User: Which surface does this 69-residue minibinder cover on its target, D,D-heptose 1,7-bisphosphate phosphatase from Mycobacterium?

Target: MDLRRARPEPPLAVLLDRDDTLIVDRPYLNDPAGVRPTHDAAKALTRLRRRGLLLAVVTNQSGVARGLISAGQLAAVNDRVDEVLGPFDSWQVCVHGASDGCGCRKPRPGLILAAAEALGVPARRCVMIGDTGADVRAALAAGAAAVLVPTDRTLPAEVEHARTHARVAATLNDAVSLVLSECR

Starting binder: MSMTREERKAEARRTLETLVAKYGPDDPQLAAEVVADRLIAEAVQRLPPEQARQFARDYDAVLREMRRE

In silico complex, binder last:
């Protein structure tokens, strides 16, 4: 039995929320012309790609269940995100509402498990980056790590939970620095 | 004169609180989200698209405020 100290396994993939992480949140965005990357997004993604990390987008889009966004409009918006910030190695999108009982709508782990499967990596080698407690809780439920990057909409209780069970970074670029420090 | 943003939010808040109270839930915030989903989907069927989107934004703002409480 080797009694060496446990070392964190280096991440293989980063999973990112779309709204308020990669692009400015525009409620029920249905027009690709409205896609606006967040300030840090392009630089953060370049840094991750240069280290060879796999990248996925993991997003809840309940506007579809609510009838506010069509499947075609959602696809066009996500295609534009991929054009300006991609390519991403996987897209995982939940279109369900709160009452649909699906396994994928964050904080349930289904999108993160599906991303890990699509990328061909174990969930424990994934890091979820997002701005809500749902992002953190979905990651933890899947056995992945998380970094919370709070926005004005993030609750103080969500930040406290993330300080205890995950990590908190001030910006997306800072979150990437934390991930990269674990790669070395 | 049309309703102000604050008047619309107050109406949405009252509607959610009334319907959630009738539902009697173990998790009132989740129940409020479920009720809001239903009301928004109904509004989409009955209102012009921009009005339905504003209805949805008003309910989302109220749900967010309720979470902070």
């Amino acid at each position: 039995m080797d009694l060496r100290r446990a070392r964190p396994e280096p991440p293989l993939a980063v999973l990112l929320d779309r709204d308020d992480t990669l692009i400015v949140d525009r409620p029920y965005l249905n027009d690709p012309a409205g896609v606006r990357p967040t300030h840090d997004a392009a630089k953060a993604l370049t840094r991750l790609r240069r280290r060879g990390l796999l990248l996925a987008v993991v997003t809840n889009q309940s506007g579809v269940a609510r009838g506010l966004i069509s499947a075609g409009q959602l696809a066009a918006v996500n295609d534009r995100v991929d054009e300006v910030l991609g390519p991403f190695d996987s897209w995982q999108v939940c279109v369900h509402g709160a009452s649909d009982g699906c396994g994928c709508r964050k904080p349930r782990p289904g999108l993160i498990l599906a991303a890990a499967e699509a990328l061909g990596v174990p969930a424990r080698r994934c890091v979820m980056i997002g701005d809500t407690g749902a992002d953190v809780r979905a990651a933890l439920a899947a056995g992945a790590a998380a970094v919370l990057v709070p926005t004005d909409r993030t609750l103080p209780a969500e930040v406290e939970h993330a300080r205890t069970h995950a990590r908190v970074a001030a910006t997306l670029n800072d979150a990437v620095s934390l991930v990269l420090s674990e790669c070395r | 004169m049309s309703m102000t943003r604050e008047e619309r939010k107050a109406e949405a808040r009252r509607t959610l609180e009334t319907l959630v109270a009738k539902y009697g839930p173990d998790d009132p915030q989740l129940a409020a989200e479920v009720v809001a989903d239903r009301l928004i989907a109904e509004a989409v069927q009955r209102l012009p698209p921009e009005q339905a989107r504003q209805f949805a934004r008003d309910y989302d703002a109220v749900l967010r405020e309720m979470r902070r409480e």

Model: It covers a patch made mostly of loops. Binder helix 2 lies against the target's Arg66, Gly67, Leu68, Ala98 and Ser99, while helix 3 runs past Pro27, Tyr28 and Arg66 toward Arg153 and Leu155. All structures and binding effects here are computed, not measured.

User: In helix 3, Arg53 rests on the target's Tyr28 and hydrogen-bonds to the backbone of Tyr28 and Leu68. Does R53L undermine what the starting binder does?

Model: No, it keeps pace in the prediction, and the parent sequence, the best so far, stays unchanged. Leucine still meets Tyr28, but the hydrogen bonds go, as does binder Arg57's contact with target Pro27. Those bonds seem dispensable.

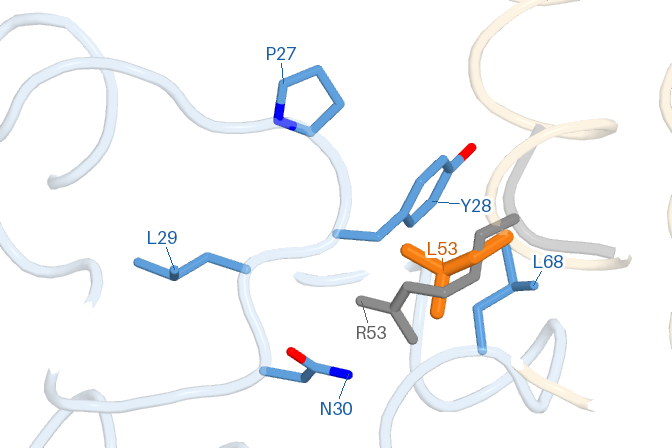
R53L near Pro27, Tyr28 and Leu68, with the old side chain gray, the new one orange and target residues blue. Here and below, any dashes link polar atoms that lie close in one sampled model; some don't hold up in repeat predictions, and the text doesn't count them.

User: Leu30 in helix 2 only grazes the target's Ala98. After L30W, does binding go down?

Model: Yes, predicted binding drops sharply, so the edit is discarded. The variant has no reliable placement on the target. Tryptophan may be too bulky here, though no contacts confirm that.

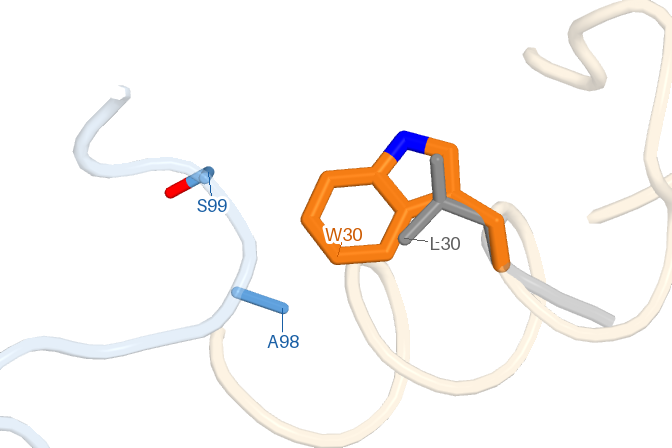
L30W laid onto the earlier design's pose, beside target Ala98 and Ser99.

User: Arg57 in helix 3 leans on the target's Pro27. Could R57I boost binding?

Model: Yes, a boost is predicted, and this variant becomes the parent sequence. Isoleucine touches both Pro27 and Tyr28. A compact hydrophobic side chain probably suits those two rings better than a long, charged one.

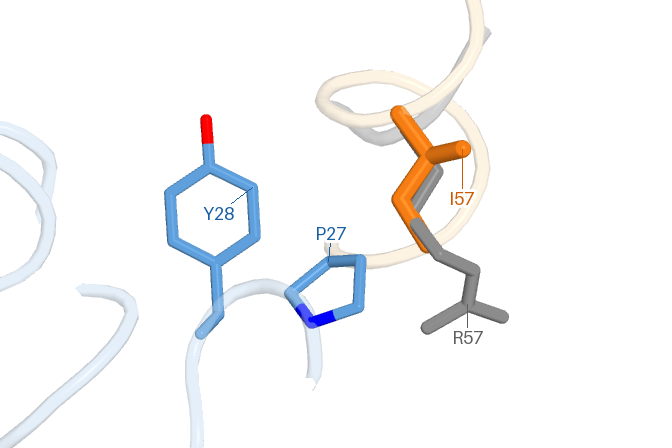
R57I with target Pro27 and Tyr28.

User: Ala52 in helix 3 just brushes the target's Leu68. By your estimate, does A52G strengthen, weaken or preserve binding?

Model: Preserves it, by this estimate, so the parent sequence stands. Glycine is equally marginal to Leu68, suggesting the methyl group does little. Binder Asp37 gains contacts with target Gly97, Ala98 and Ser99, without an overall benefit.

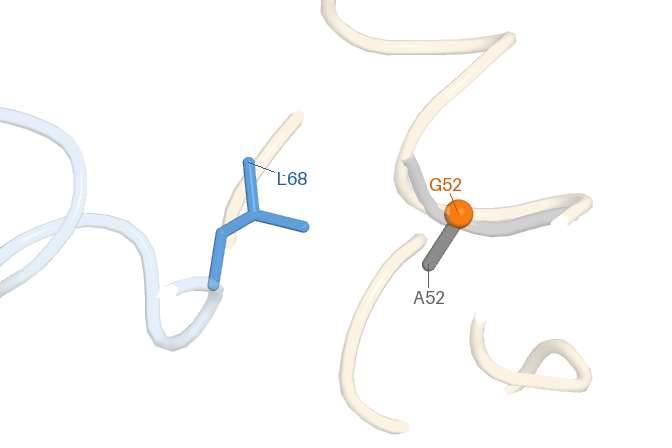
A52G beside target Leu68.

User: Asp60 in helix 3 hydrogen-bonds to the target's Tyr28 and forms a salt bridge with Arg66. Claim: the D60K variant and the parent sequence bind about equally. True or false?

Model: False; the variant is predicted to bind worse and is dropped. Lysine lies against Tyr28 but makes neither polar interaction. Binder Arg53 and Ala56 gain contacts with Tyr28 and Leu68 respectively, which apparently cannot offset reversing the charge near Arg66.

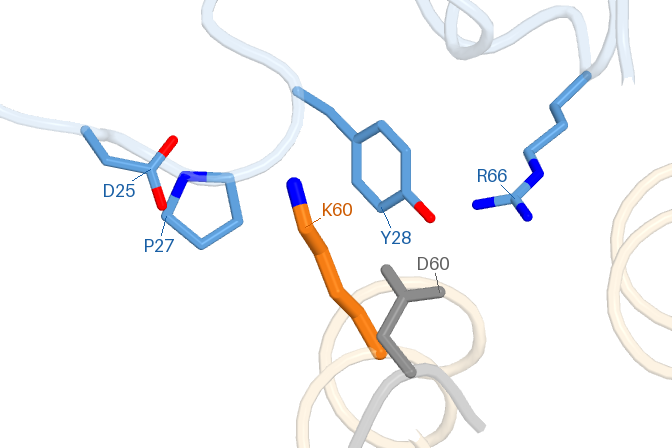
D60K among target Asp25, Pro27, Tyr28 and Arg66.

User: Ala56 in helix 3 sits against the target's Tyr28. Does A56V undermine the parent sequence?

Model: Yes, severely in the prediction, and it is not kept. No dependable bound structure emerges. Valine's branched side chain plausibly crowds Tyr28, and it also favors helices less than alanine does.

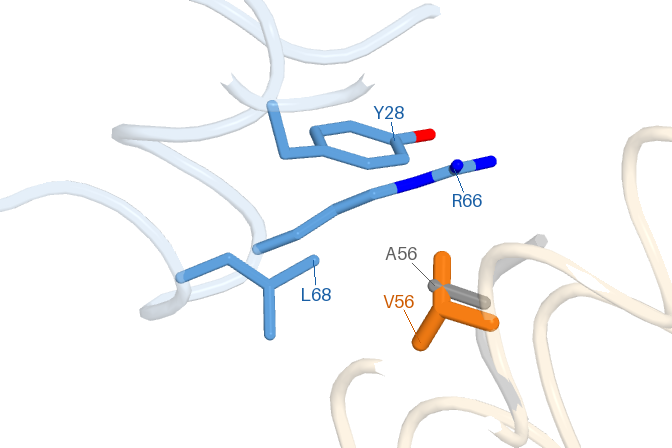
A56V with target Tyr28, Arg66 and Leu68.

User: In the current parent sequence, Arg53 hydrogen-bonds to the backbone of target Pro27. Does binding fall after R53E?

Model: No, it stays level in the model, and arginine remains. Glutamate only skims Pro27, Tyr28 and Leu68. With leucine and an opposite charge both tolerated, this side chain seems to contribute little.

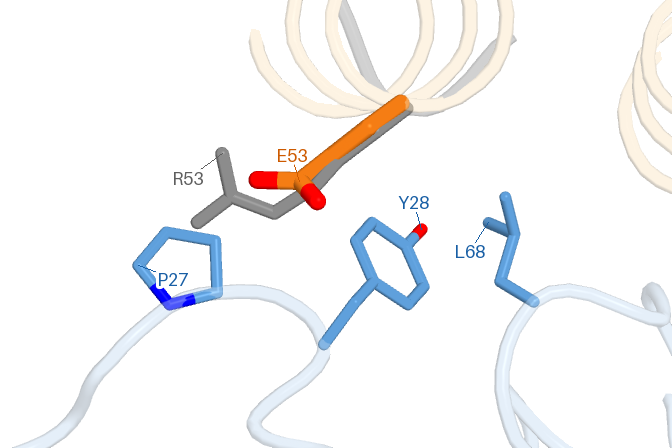
R53E near target Pro27, Tyr28 and Leu68.

User: In helix 2, Ala41 has glancing contact with the target's Arg66, and Val44 rests on Gly67 and Leu68. Could A41G+V44K boost binding?

Model: No, it is expected to reduce binding greatly, and both edits are dropped. The model cannot place this variant with confidence. Glycine may loosen the helix, or lysine may fit poorly against uncharged Gly67 and Leu68; the two cannot be separated.

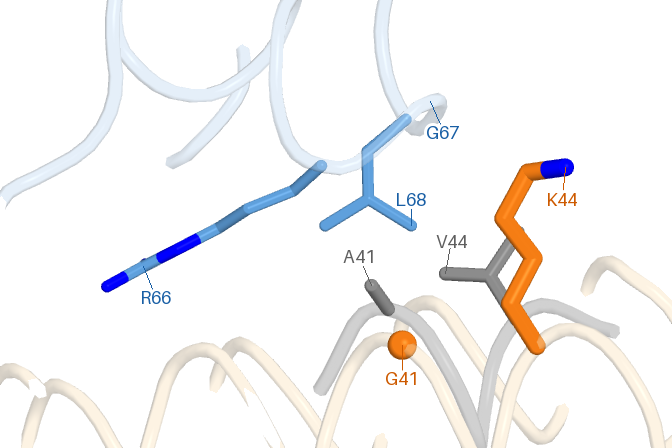
A41G+V44K facing target Arg66, Gly67 and Leu68.

User: Also in helix 2, Glu33 is barely within reach of the target's Ala98 and Arg105, and Ile40 contacts Arg66. What is your estimate for E33R+I40M?

Model: Much weaker binding, by this estimate, so neither is kept. Met40 still contacts Arg66. Arg33 reaches Ala98 but brings positive charge close to target Arg66 and Arg105. Repulsion is a reasonable suspect, though methionine may share the blame.

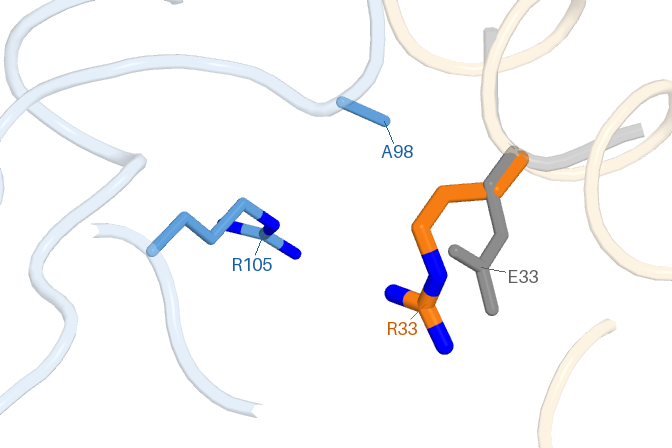
The E33R edit with target Ala98 and Arg105.

User: Ala41 grazes the target's Arg66, and Arg67 in binder helix 3 lies on target Leu155. Claim: A41W+R67M binds about as well as the parent sequence. True or false?

Model: False; it is predicted to bind better and becomes the parent sequence. Trp41 settles against Arg66, and Met67 keeps the Leu155 contact. An aromatic ring can pair well with arginine, and methionine offers leucine a nonpolar partner, but either edit or both could be responsible.

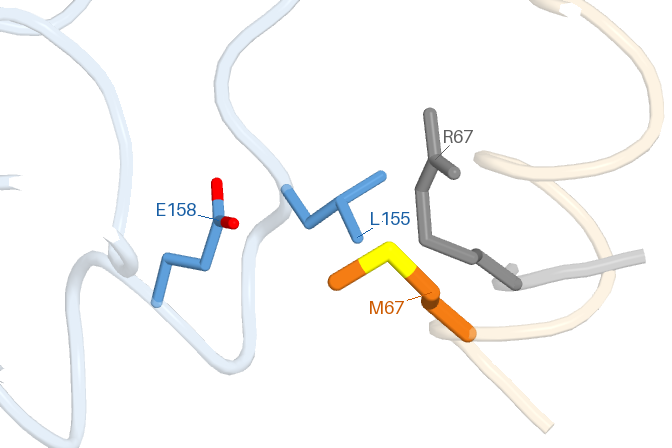
The R67M edit near target Leu155 and Glu158.

User: Val44 touches the target's Gly67 and Leu68. Does V44A undermine what the parent sequence does well?

Model: No, it builds on it in the prediction and is carried forward. Alanine touches only Gly67, so extra contacts do not explain the gain. Perhaps the smaller residue fits more comfortably against the loop, or steadies helix 2.

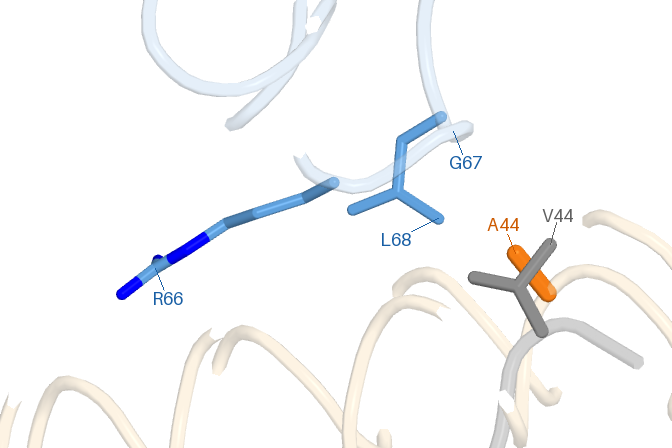
V44A beside target Arg66, Gly67 and Leu68.

User: Arg53 now rests on the target's Tyr28. With R53P, does binding go down?

Model: Yes, modelled binding goes down, so the edit is set aside. Proline hardly reaches Tyr28 or Leu68. Glutamate makes similarly faint contact at no cost, so the likelier problem is proline disturbing the backbone of helix 3.

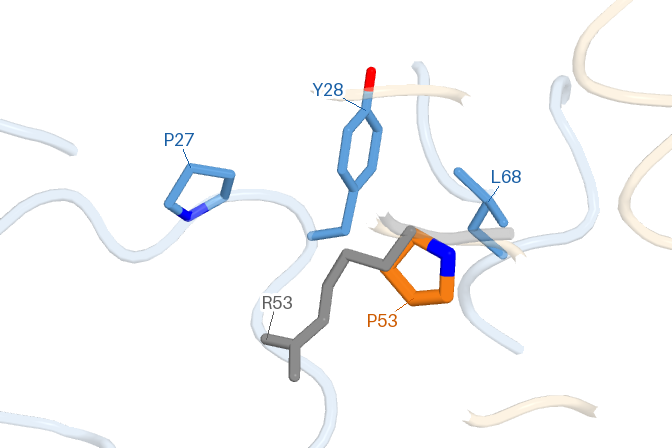
R53P near target Pro27, Tyr28 and Leu68.

User: Asp60 lies against and hydrogen-bonds to the target's Tyr28, and pairs with Arg66. Could D60S boost binding?

Model: No, a large reduction is predicted, and aspartate stays. Serine keeps the hydrogen bond but loses the packing and the salt bridge. Binder Ile57 also loses Tyr28, while binder Arg68 gains a hydrogen bond to the backbone of target Asp152. Together with D60K, this suggests the negative charge facing Arg66 matters.

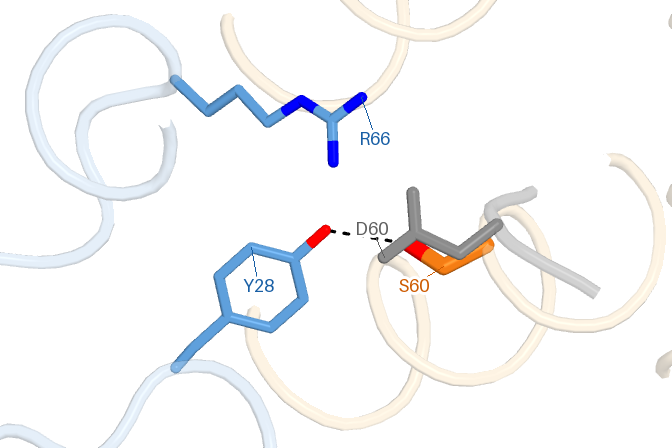
D60S with target Tyr28 and Arg66.

User: Asp27, in a binder loop, makes no consistent contact with the target. Would you estimate that D27N strengthens, weakens or preserves binding?

Model: Preserves it, by this estimate, leaving the parent sequence unchanged. Asparagine also stays clear of the target, which probably explains why losing this charge matters little.

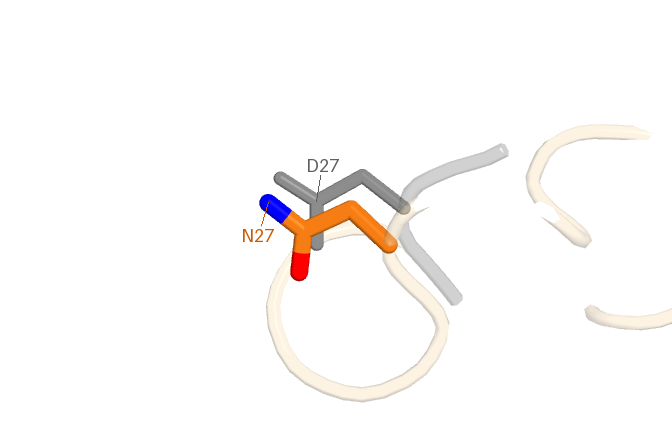
D27N, with no target residue close enough to be drawn.

User: Glu33 now forms a salt bridge with the target's Arg105, and Trp41 lies on Arg66. Claim: E33M+W41N and the parent sequence bind about equally. True or false?

Model: False; predicted binding is far worse, and the variant is dropped. It yields no trustworthy complex. The edits remove both a charged partner for Arg105 and a broad ring against Arg66, and either loss could matter.

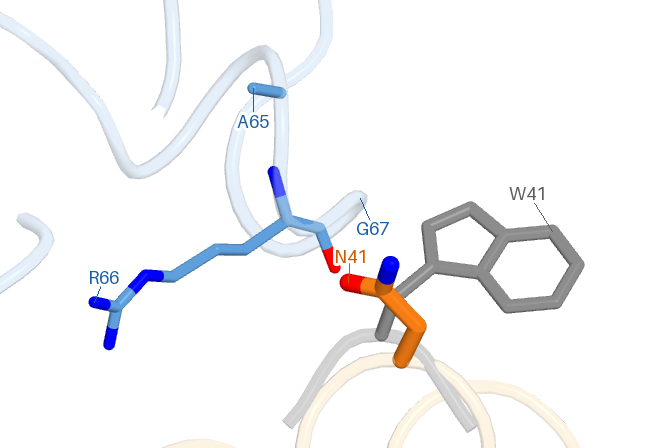
The W41N edit near target Ala65, Arg66 and Gly67.

User: Which design is best overall?

Model: The one carrying A41W+V44A+R57I+R67M. It is predicted to bind far better than the start, with a confidently modelled interface.

Its sequence: MSMTREERKAEARRTLETLVAKYGPDDPQLAAEVVADRLIWEAAQRLPPEQARQFAIDYDAVLREMMRE

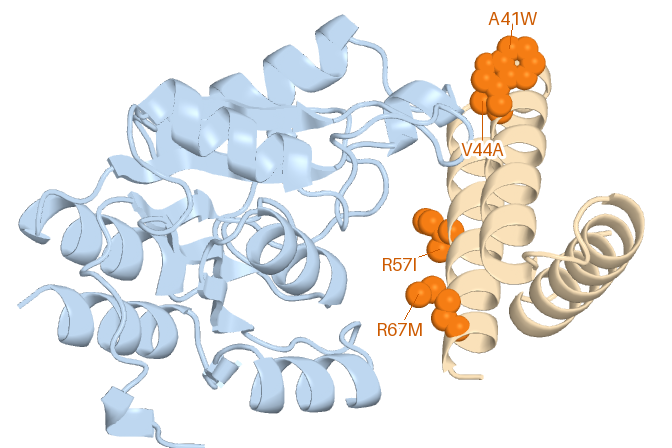
The whole final complex, with the target pale blue, the binder pale orange and side chains that differ from the start as orange spheres.

User: What does this target want from a binder?

Model: The predictions favor an interface centered on the target's Arg66 and Tyr28. Binder Asp60 engages both and has the clearest case for staying acidic. Ile57 supplies a hydrophobic partner for Pro27 and Tyr28, while small alanines suit position 56 against Tyr28 and position 44 against Gly67.

The favored design also surrounds Arg66 with acidic Asp37, nonpolar Ile40 and aromatic Trp41. Glu33 pairs with target Arg105, Val34 covers Ala98 and Ser99, and Met67 and Arg68 rest on Leu155. None of these binder positions is varied alone, so their individual roles are less certain.

Binder positions 27, 52 and 53 tolerate some change. The predictions argue against proline at 53, tryptophan at 30, valine at 56, and lysine or serine at 60. More tentatively, they also disfavor positive charge at 33 or 44.